# A nanobody against a GyrI-like protein, substitution by substitution

The starting design is a nanobody (VHH) that sits across a helical face and a neighboring loop of a GyrI-like domain-containing protein from Pseudoclavibacter.

Target sequence: MPETLPLPESPRQGVERFELAAVPLAVARYDNVSMGDLRTLFDTTFQAMGAAIGADKVHPAGPALAVYHGDPSQTFDVEIGFPVSESVREKIIVGDIAIQNSWLPAGPAAGATHLGSFDGLGESWGRLMQDVQDSGDAPGSMVEIYVTEPNPDMNPDDLRTDLIVSLAPRE

Starting nanobody: EVQLVESGGGLVQAGGSLGLSCSASGLSFRLSTTGWYRQAPGKQREFVARISSSGSTKYADTVKGRFTISRDNAKNTVYLQMNSLKPEDTAVYYCSSAGARFSEYWGQGTLVTVSS

Here is the predicted structure of the unmutated complex.
């Protein structure tokens, strides 16, 4: 059985600790970007992913996600895509976009659930990162999992995004 | 640069039929929920129909049985087939799709007028 995203059926209450498996991902990767770039990068990536899925070259096994590497208040790297049931063996080129294999980082992690519009994500990340700091853990990569498929007539409070940060061992 | 473009609006007699299309660039309908909404003069915009990425559909009670939403992923186009039209269906019809993380997108609208 392939490893799957660590998504509880019900939203997490507060910050929870758990172990991440190395879940295979299909992603486009972008280095040295800023928050202002993200809208375009998400739109471009999902258009390319739609083409690759339609050509049966990518097989999603869960919700869309993003993995952030570095400090989001500065420049950072980001991977945007999906968990997959089959690893991408060779890069898939769609226009200027390269879709490639990646992995969720295996190991200890902390997570929380954000319920609400995406405008509130910063506050939820702040609470999660404060908990990690208070416990003395060292944060690594940050994962946003877009659990709910948005639609224009939904109550924004039903929109669920799960947040995960990988943890480095304590010194 | 996401764009949604509606087409197919026009004048039709009560009891008639009309098909609307919504085409997208910069957005994959395969990966999003797309819907039709309408706004009559002096009224709030109301939900008509939507189709999810998996193909699940939902309809407003006022159009159920008369309207059919469908999607052609290869053409990146969503359709609304409207049958048994009534004067009460007169409105500007909007296509809307939710882009991944960064918000929803709306077309410019297409006018449907149903004469008695």
């Amino acid at each position: 059985m392939p490893e799957t995203l660590p998504l509880p059926e019900s939203p997490r209450q507060g910050v929870e600790r758990f172990e991440l498996a190395a879940v295979p991902l299909a992603v486009a990767r972008y280095d040295n970007v800023s928050m202002g770039d993200l809208r375009t990068l998400f739109d471009t990536t999902f258009q390319a992913m739609g083409a690759a899925i339609g050509a049966d070259k990518v097989h999603p096994a869960g919700p869309a996600l993003a993995v952030y590497h570095g400090d989001p208040s500065q420049t950072f790297d980001v991977e945007i895509g999906f968990p997959v049931s089959e690893s991408v063996r060779e890069k898939i080129i769609v226009g200027d976009i390269a879709i490639q294999n990646s992995w969720l980082p295996a190991g200890p992690a902390a997570g929380a659930t954000h319920l609400g519009s995406f405008d509130g994500l910063g506050e939820s990340w702040g609470r999660l990162m404060q908990d990690v700091q208070d416990s003395g853990d060292a944060p690594g990569s940050m994962v946003e999992i877009y659990v709910t498929e948005p639609n224009p007539d939904m109550n924004p409070d039903d929109l669920r995004t799960d947040l995960i940060v990988s943890l480095a061992p304590r010194e | 640069e996401v764009q949604l473009v509606e087409s197919g609006g026009g004048l039709v007699q009560a009891g008639g039929s009309l098909g609307l299309s919504c085409s997208a660039s910069g957005l994959s309908f395969r990966l999003s929920t797309t819907g039709w909404y309408r706004q009559a003069p002096g009224k709030q915009r109301e939900f008509v129909a939507r189709i999810s990425s998996s193909g699940s559909t939902k309809y407003a009670d006022t159009v159920k049985g008369r309207f059919t939403i469908s999607r052609d992923n290869a053409k990146n186009t969503v359709y609304l087939q409207m049958n048994s039209l009534k004067p009460e269906d007169t409105a500007v019809y909007y296509c809307s799709s939710a882009g991944a993380r960064f918000s929803e997108y709306w077309g410019q609208g297409t006018l449907v007028t149903v004469s008695s």

Residues are numbered sequentially along each chain, without an antibody numbering scheme. All structures and binding changes here are computed from modelled interfaces, and none is measured.

The binder's CDR1 and CDR3 lie against target helices that carry F42 and F46. The target loop from E149 to D153 meets all three CDRs and part of the framework. Each variant is built on, and compared with, the best design so far, called the working design.

## S32A

What happens when binder S32, a CDR1 residue that grazes target E149, loses its hydroxyl?

The substitution is predicted to be beneficial, and A32 enters the working design. Alanine makes the same faint contact, while binder R30 loses touch with target G54. These contacts do not explain the gain.

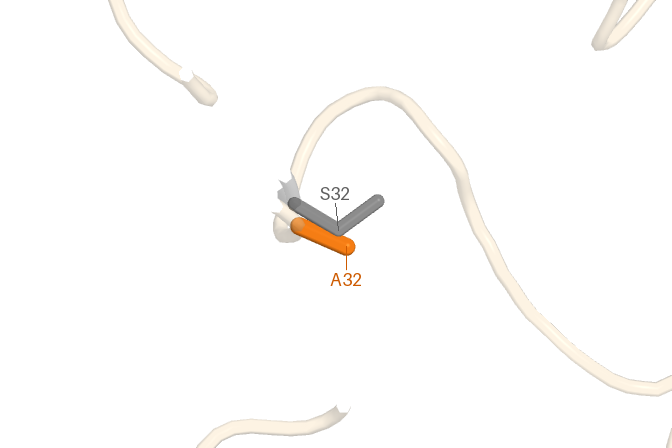
S32A, with no target residue close enough to draw; close-ups show the old side chain in gray, the new one in orange and target residues in blue. Each close-up shows one of several predicted models, with close polar atoms joined by dashes; only those that persist from model to model count as bonds in the text.

## A32L

Binder A32 only brushes target E149, so how does a larger leucine fare?

The prediction is neutral, and alanine stays. Leucine reaches target F46, so there seems to be room for it, but an added hydrophobic contact need not improve a design.

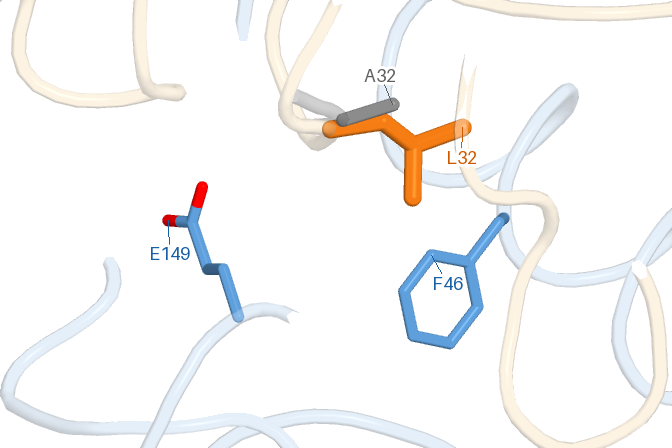
A32L with target F46 and E149.

## L31Y

In CDR1, binder L31 nestles among target F46, M49, G50, I53 and F82. What does tyrosine do here?

It is predicted to be strongly deleterious, and L31 is kept. The variant cannot be placed reliably on the target. A long, rigid ring with a hydroxyl probably fits this nonpolar pocket poorly.

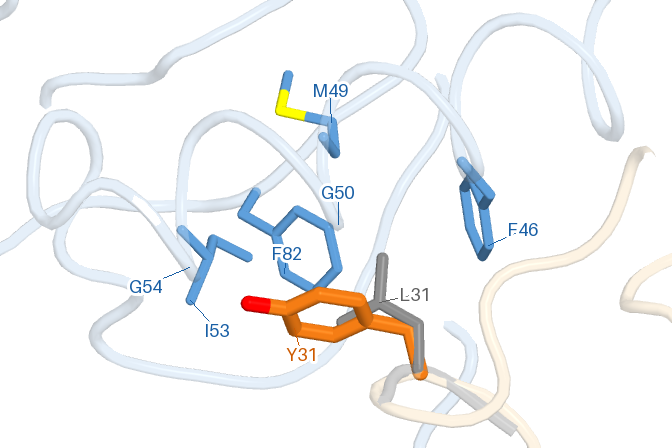
L31Y laid onto the earlier design's pose, with target F46, M49, G50, I53, G54 and F82.

## R101E

Binder R101, in CDR3, lies along target F42, F118, L121 and Y146 and forms a salt bridge with E144. What follows from reversing its charge?

The predicted effect is strongly deleterious, so arginine remains. The binding position becomes uncertain. Glutamate would probably repel target E144, and its shorter chain offers less surface to the aromatic rings.

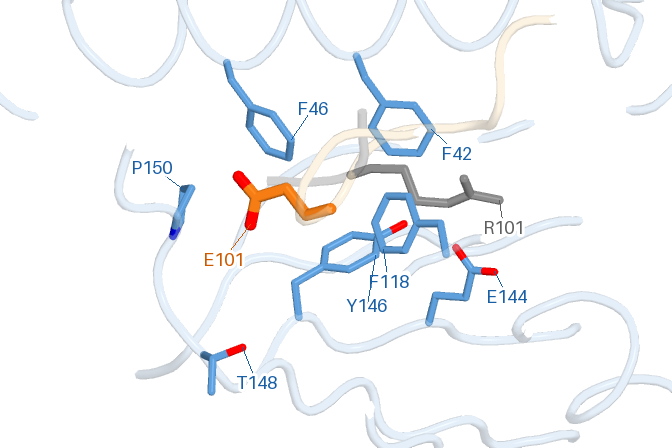
R101E with target F42, F46, F118, E144, Y146, T148 and P150.

## L31H

How does histidine compare with binder L31 in the pocket around target F46, M49 and I53?

This substitution is predicted to be strongly deleterious and is dropped. No dependable arrangement emerges. Histidine and tyrosine both bring flat rings with polar atoms, suggesting that the pocket prefers a branched, nonpolar side chain.

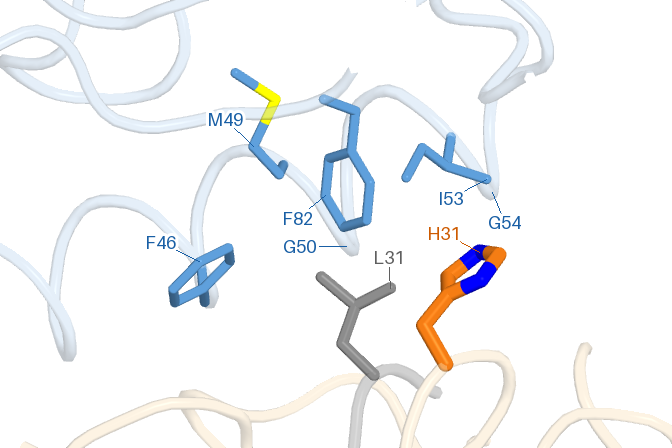
L31H with target F46, M49, G50, I53, G54 and F82.

## L27I and R101N

Binder L27, in CDR1, skims target Q47, while R101 pairs with target E144 among aromatic rings. What if they become isoleucine and asparagine?

Together they are predicted to be strongly deleterious, and neither is kept. The modelled placement is unreliable. Asparagine lacks arginine's reach and charge, a plausible cause, but the effects of the two substitutions cannot be separated.

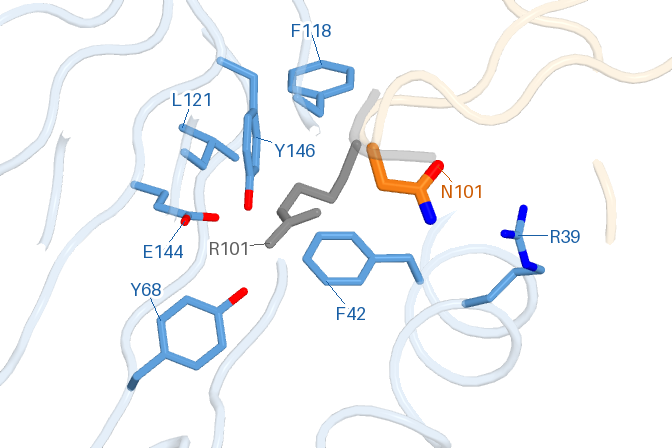
R101N laid onto the earlier design's pose, with target R39, F42, Y68, F118, L121, E144 and Y146.

## S53F

In CDR2, binder S53 hydrogen-bonds to target E149 through both backbone and side chain. What does phenylalanine make of this site?

A strongly deleterious effect is predicted, and serine stays. The ring rests against target E149, but the hydrogen bonds are gone. A small hydroxyl-bearing residue probably suits this carboxylate better than nonpolar bulk does.

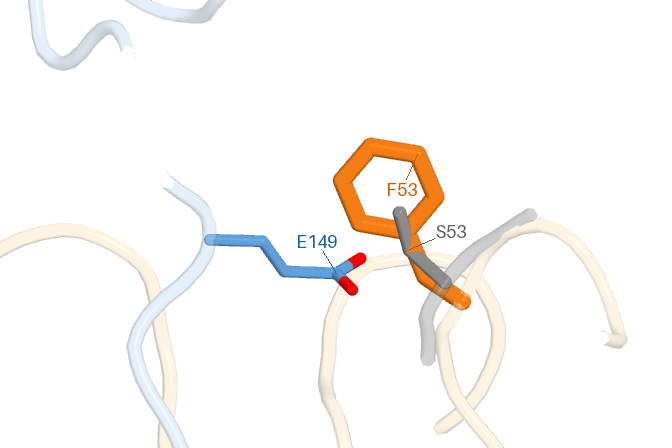
S53F with target E149.

## F102I

Binder F102, in CDR3, presses against target L38, R39 and F42. How does another hydrophobic residue, isoleucine, compare?

It is predicted to be strongly deleterious, leaving F102 in place. Isoleucine loses those contacts and only grazes target D43 and F118. The ring's breadth and reach appear to matter beyond hydrophobicity alone.

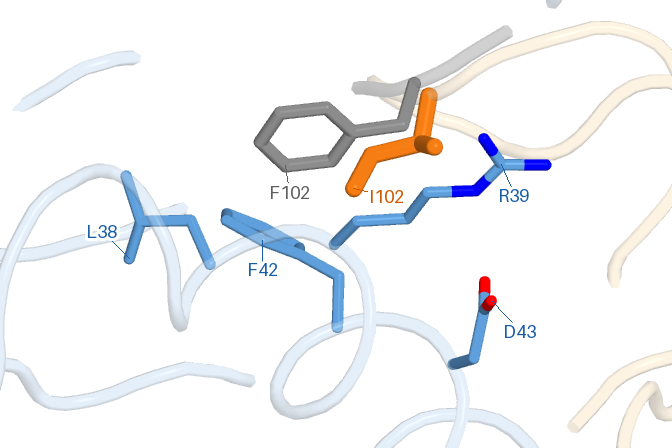
F102I with target L38, R39, F42 and D43.

## T33H

Binder T33, in CDR1, hydrogen-bonds to target E149 and, in the starting design, touches N151. What happens with histidine?

The variant is set aside, with a strongly deleterious prediction. Its position on the target is unresolved. Histidine can form hydrogen bonds too, but its ring may crowd the loop and miss the geometry that threonine provides.

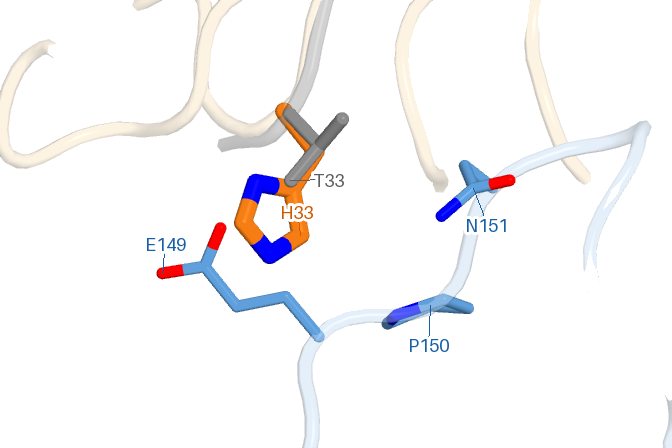
T33H laid onto the earlier design's pose, with target E149, P150 and N151.

## G99Y

Binder G99, in CDR3, has only slight contact with target P150. What comes of giving it a tyrosine side chain?

The substitution is predicted to be beneficial, and Y99 joins A32 in the working design. Tyrosine lies against target F42 and F46 and hydrogen-bonds to the backbone and side chain of D43. It likely fills unused space where both its ring and its hydroxyl find partners.

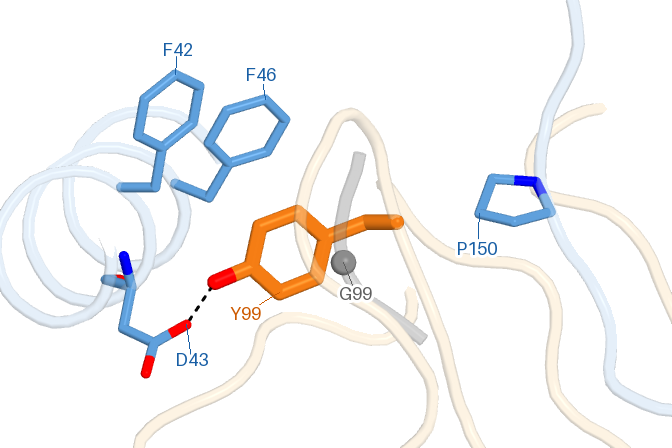
G99Y with target F42, D43, F46 and P150.

## S96N

At the base of CDR3, binder S96 now just brushes target P152. How does asparagine fare?

It is predicted to be deleterious, so serine is retained. Asparagine sits more firmly against target P152 and binder T33 gains contact with target N151, but binder E104 loses its contact with P152. The larger amide may crowd its neighbors, though the contacts give no clear explanation.

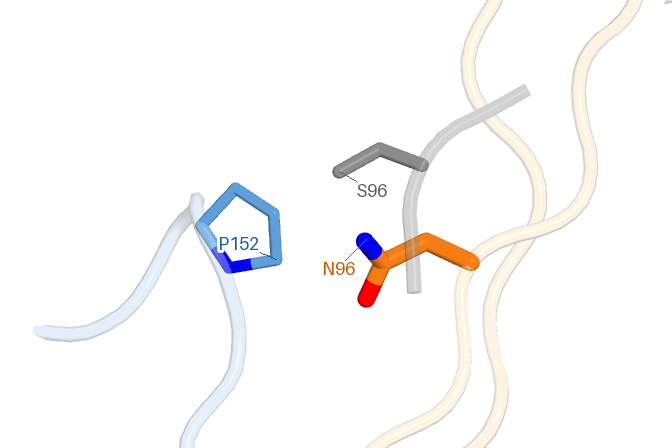
S96N with target P152.

## G26L

Binder G26, in CDR1, lies lightly against target D43 and Q47. What does leucine do there?

The prediction is strongly deleterious, and glycine stays. Leucine meets target Q47, while binder L27, S28 and R30 pick up target A51, F46 and G54, respectively. However, R30 loses its hydrogen bond to the target G50 backbone and its contact with I53, and binder V2 leaves target D43. The loop apparently shifts, perhaps because it needs glycine's small size or flexibility.

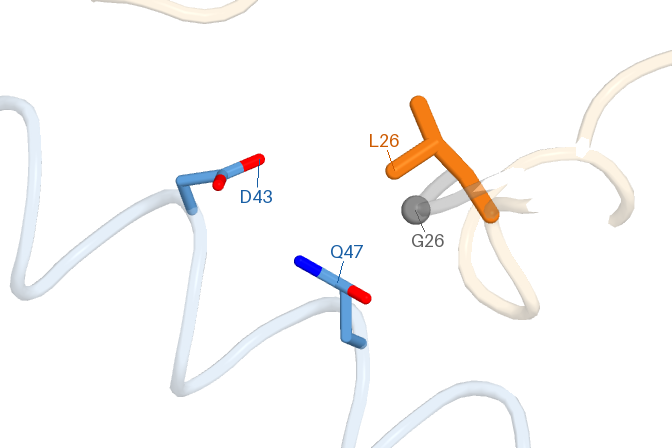
G26L with target D43 and Q47, the old binder laid onto the new pose.

## A100M and R101F

In CDR3, binder A100 touches target F46 and Y146, while R101 contacts target F118, L121 and Y146 and pairs with E144. What if they become methionine and phenylalanine?

The pair is predicted to be strongly deleterious and is discarded. No trustworthy placement results. Phenylalanine cannot form the salt bridge, and methionine may overfill alanine's space; either or both could be responsible.

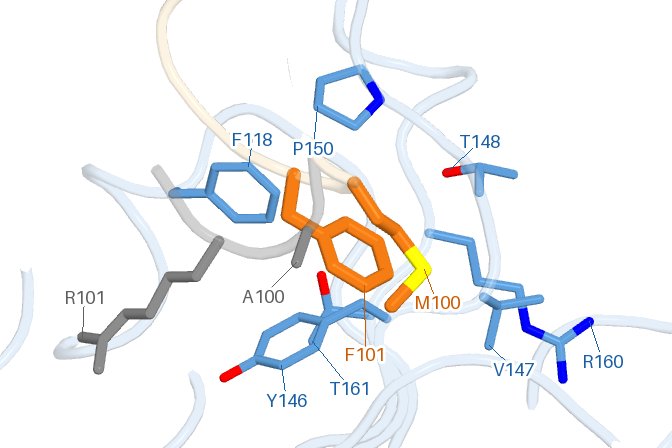
A100M and R101F laid onto the earlier design's pose, with target F118, Y146, V147, T148, P150, R160 and T161.

## F29L and E104G

Binder F29, in CDR1, has no consistent target contact, and E104, in CDR3, rests on target P152. What follows when they become leucine and glycine?

This combination is predicted to be beneficial, and both enter the working design. Neither new residue holds a steady target contact. Binder T33 and A98 gain contact with target N151, and binder S96 with P152, while binder R101 loses target L121 and binder W106 loses P152. The binder may settle differently against the loop, but neither substitution can be credited alone.

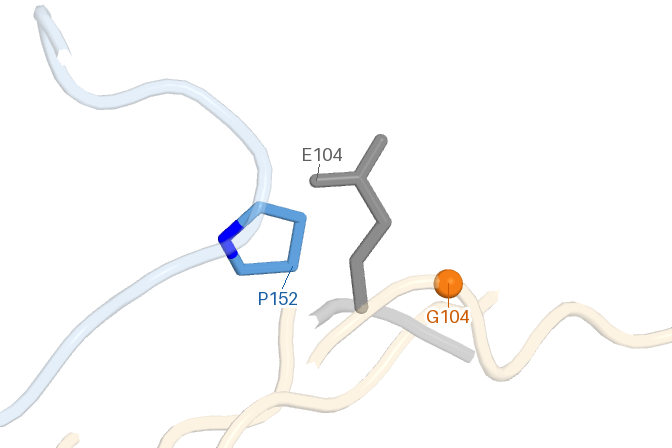
E104G with target P152.

## S53N and A98L

Binder S53 hydrogen-bonds to target E149, and A98, in CDR3, sits against target P150, N151 and P152. How do asparagine and leucine fare in their places?

They are predicted to be strongly deleterious together, and the working design stands. The complex cannot be modelled with confidence. Both add bulk beside the same loop, which may leave too little room, although their separate effects are unknown.

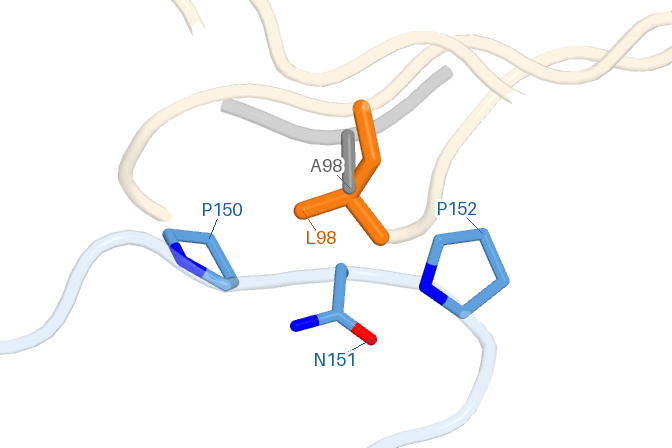
A98L with target P150, N151 and P152.

## The final design

The best design overall carries F29L, S32A, G99Y and E104G. It is predicted to be a large improvement on the start, with a confidently modelled interface.

Final nanobody: EVQLVESGGGLVQAGGSLGLSCSASGLSLRLATTGWYRQAPGKQREFVARISSSGSTKYADTVKGRFTISRDNAKNTVYLQMNSLKPEDTAVYYCSSAYARFSGYWGQGTLVTVSS

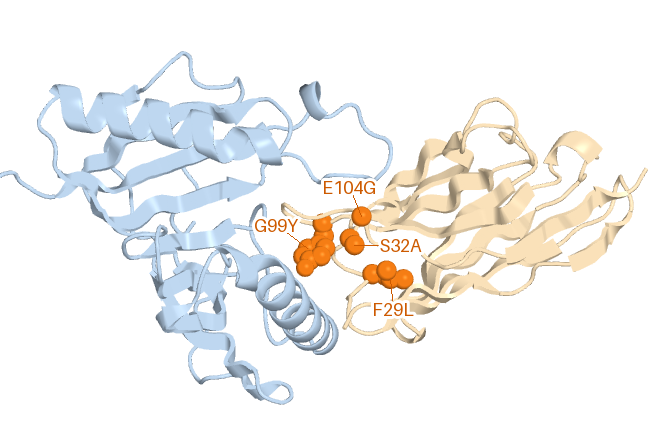
The final complex, with the target in pale blue, the binder in pale orange and side chains that differ from the start as orange spheres.

## What this target wants from a binder

On the helical face, the predictions favor hydrophobic side chains of the appropriate shape: binder L31 in the pocket around target M49 and I53, F102 against target L38, R39 and F42, and Y99 across target F42 and F46 with hydrogen bonds to D43. They also favor the long, positive binder R101, which passes aromatic rings to reach target E144.

Along the target's E149 to D153 loop, they favor small residues: binder T33 and S53 for hydrogen bonds to E149, and S96 and probably A98 beside the prolines. Binder Y37 and R50 engage target D153, and binder Y105 bonds to target R39 and D43, though these positions are untested.

The predictions weigh against polar rings at binder position 31, a negative charge at 101, trading the ring at 102 for isoleucine, and added bulk at 26, 33, 53 or 96. New contacts alone are a poor guide, especially when they displace existing ones.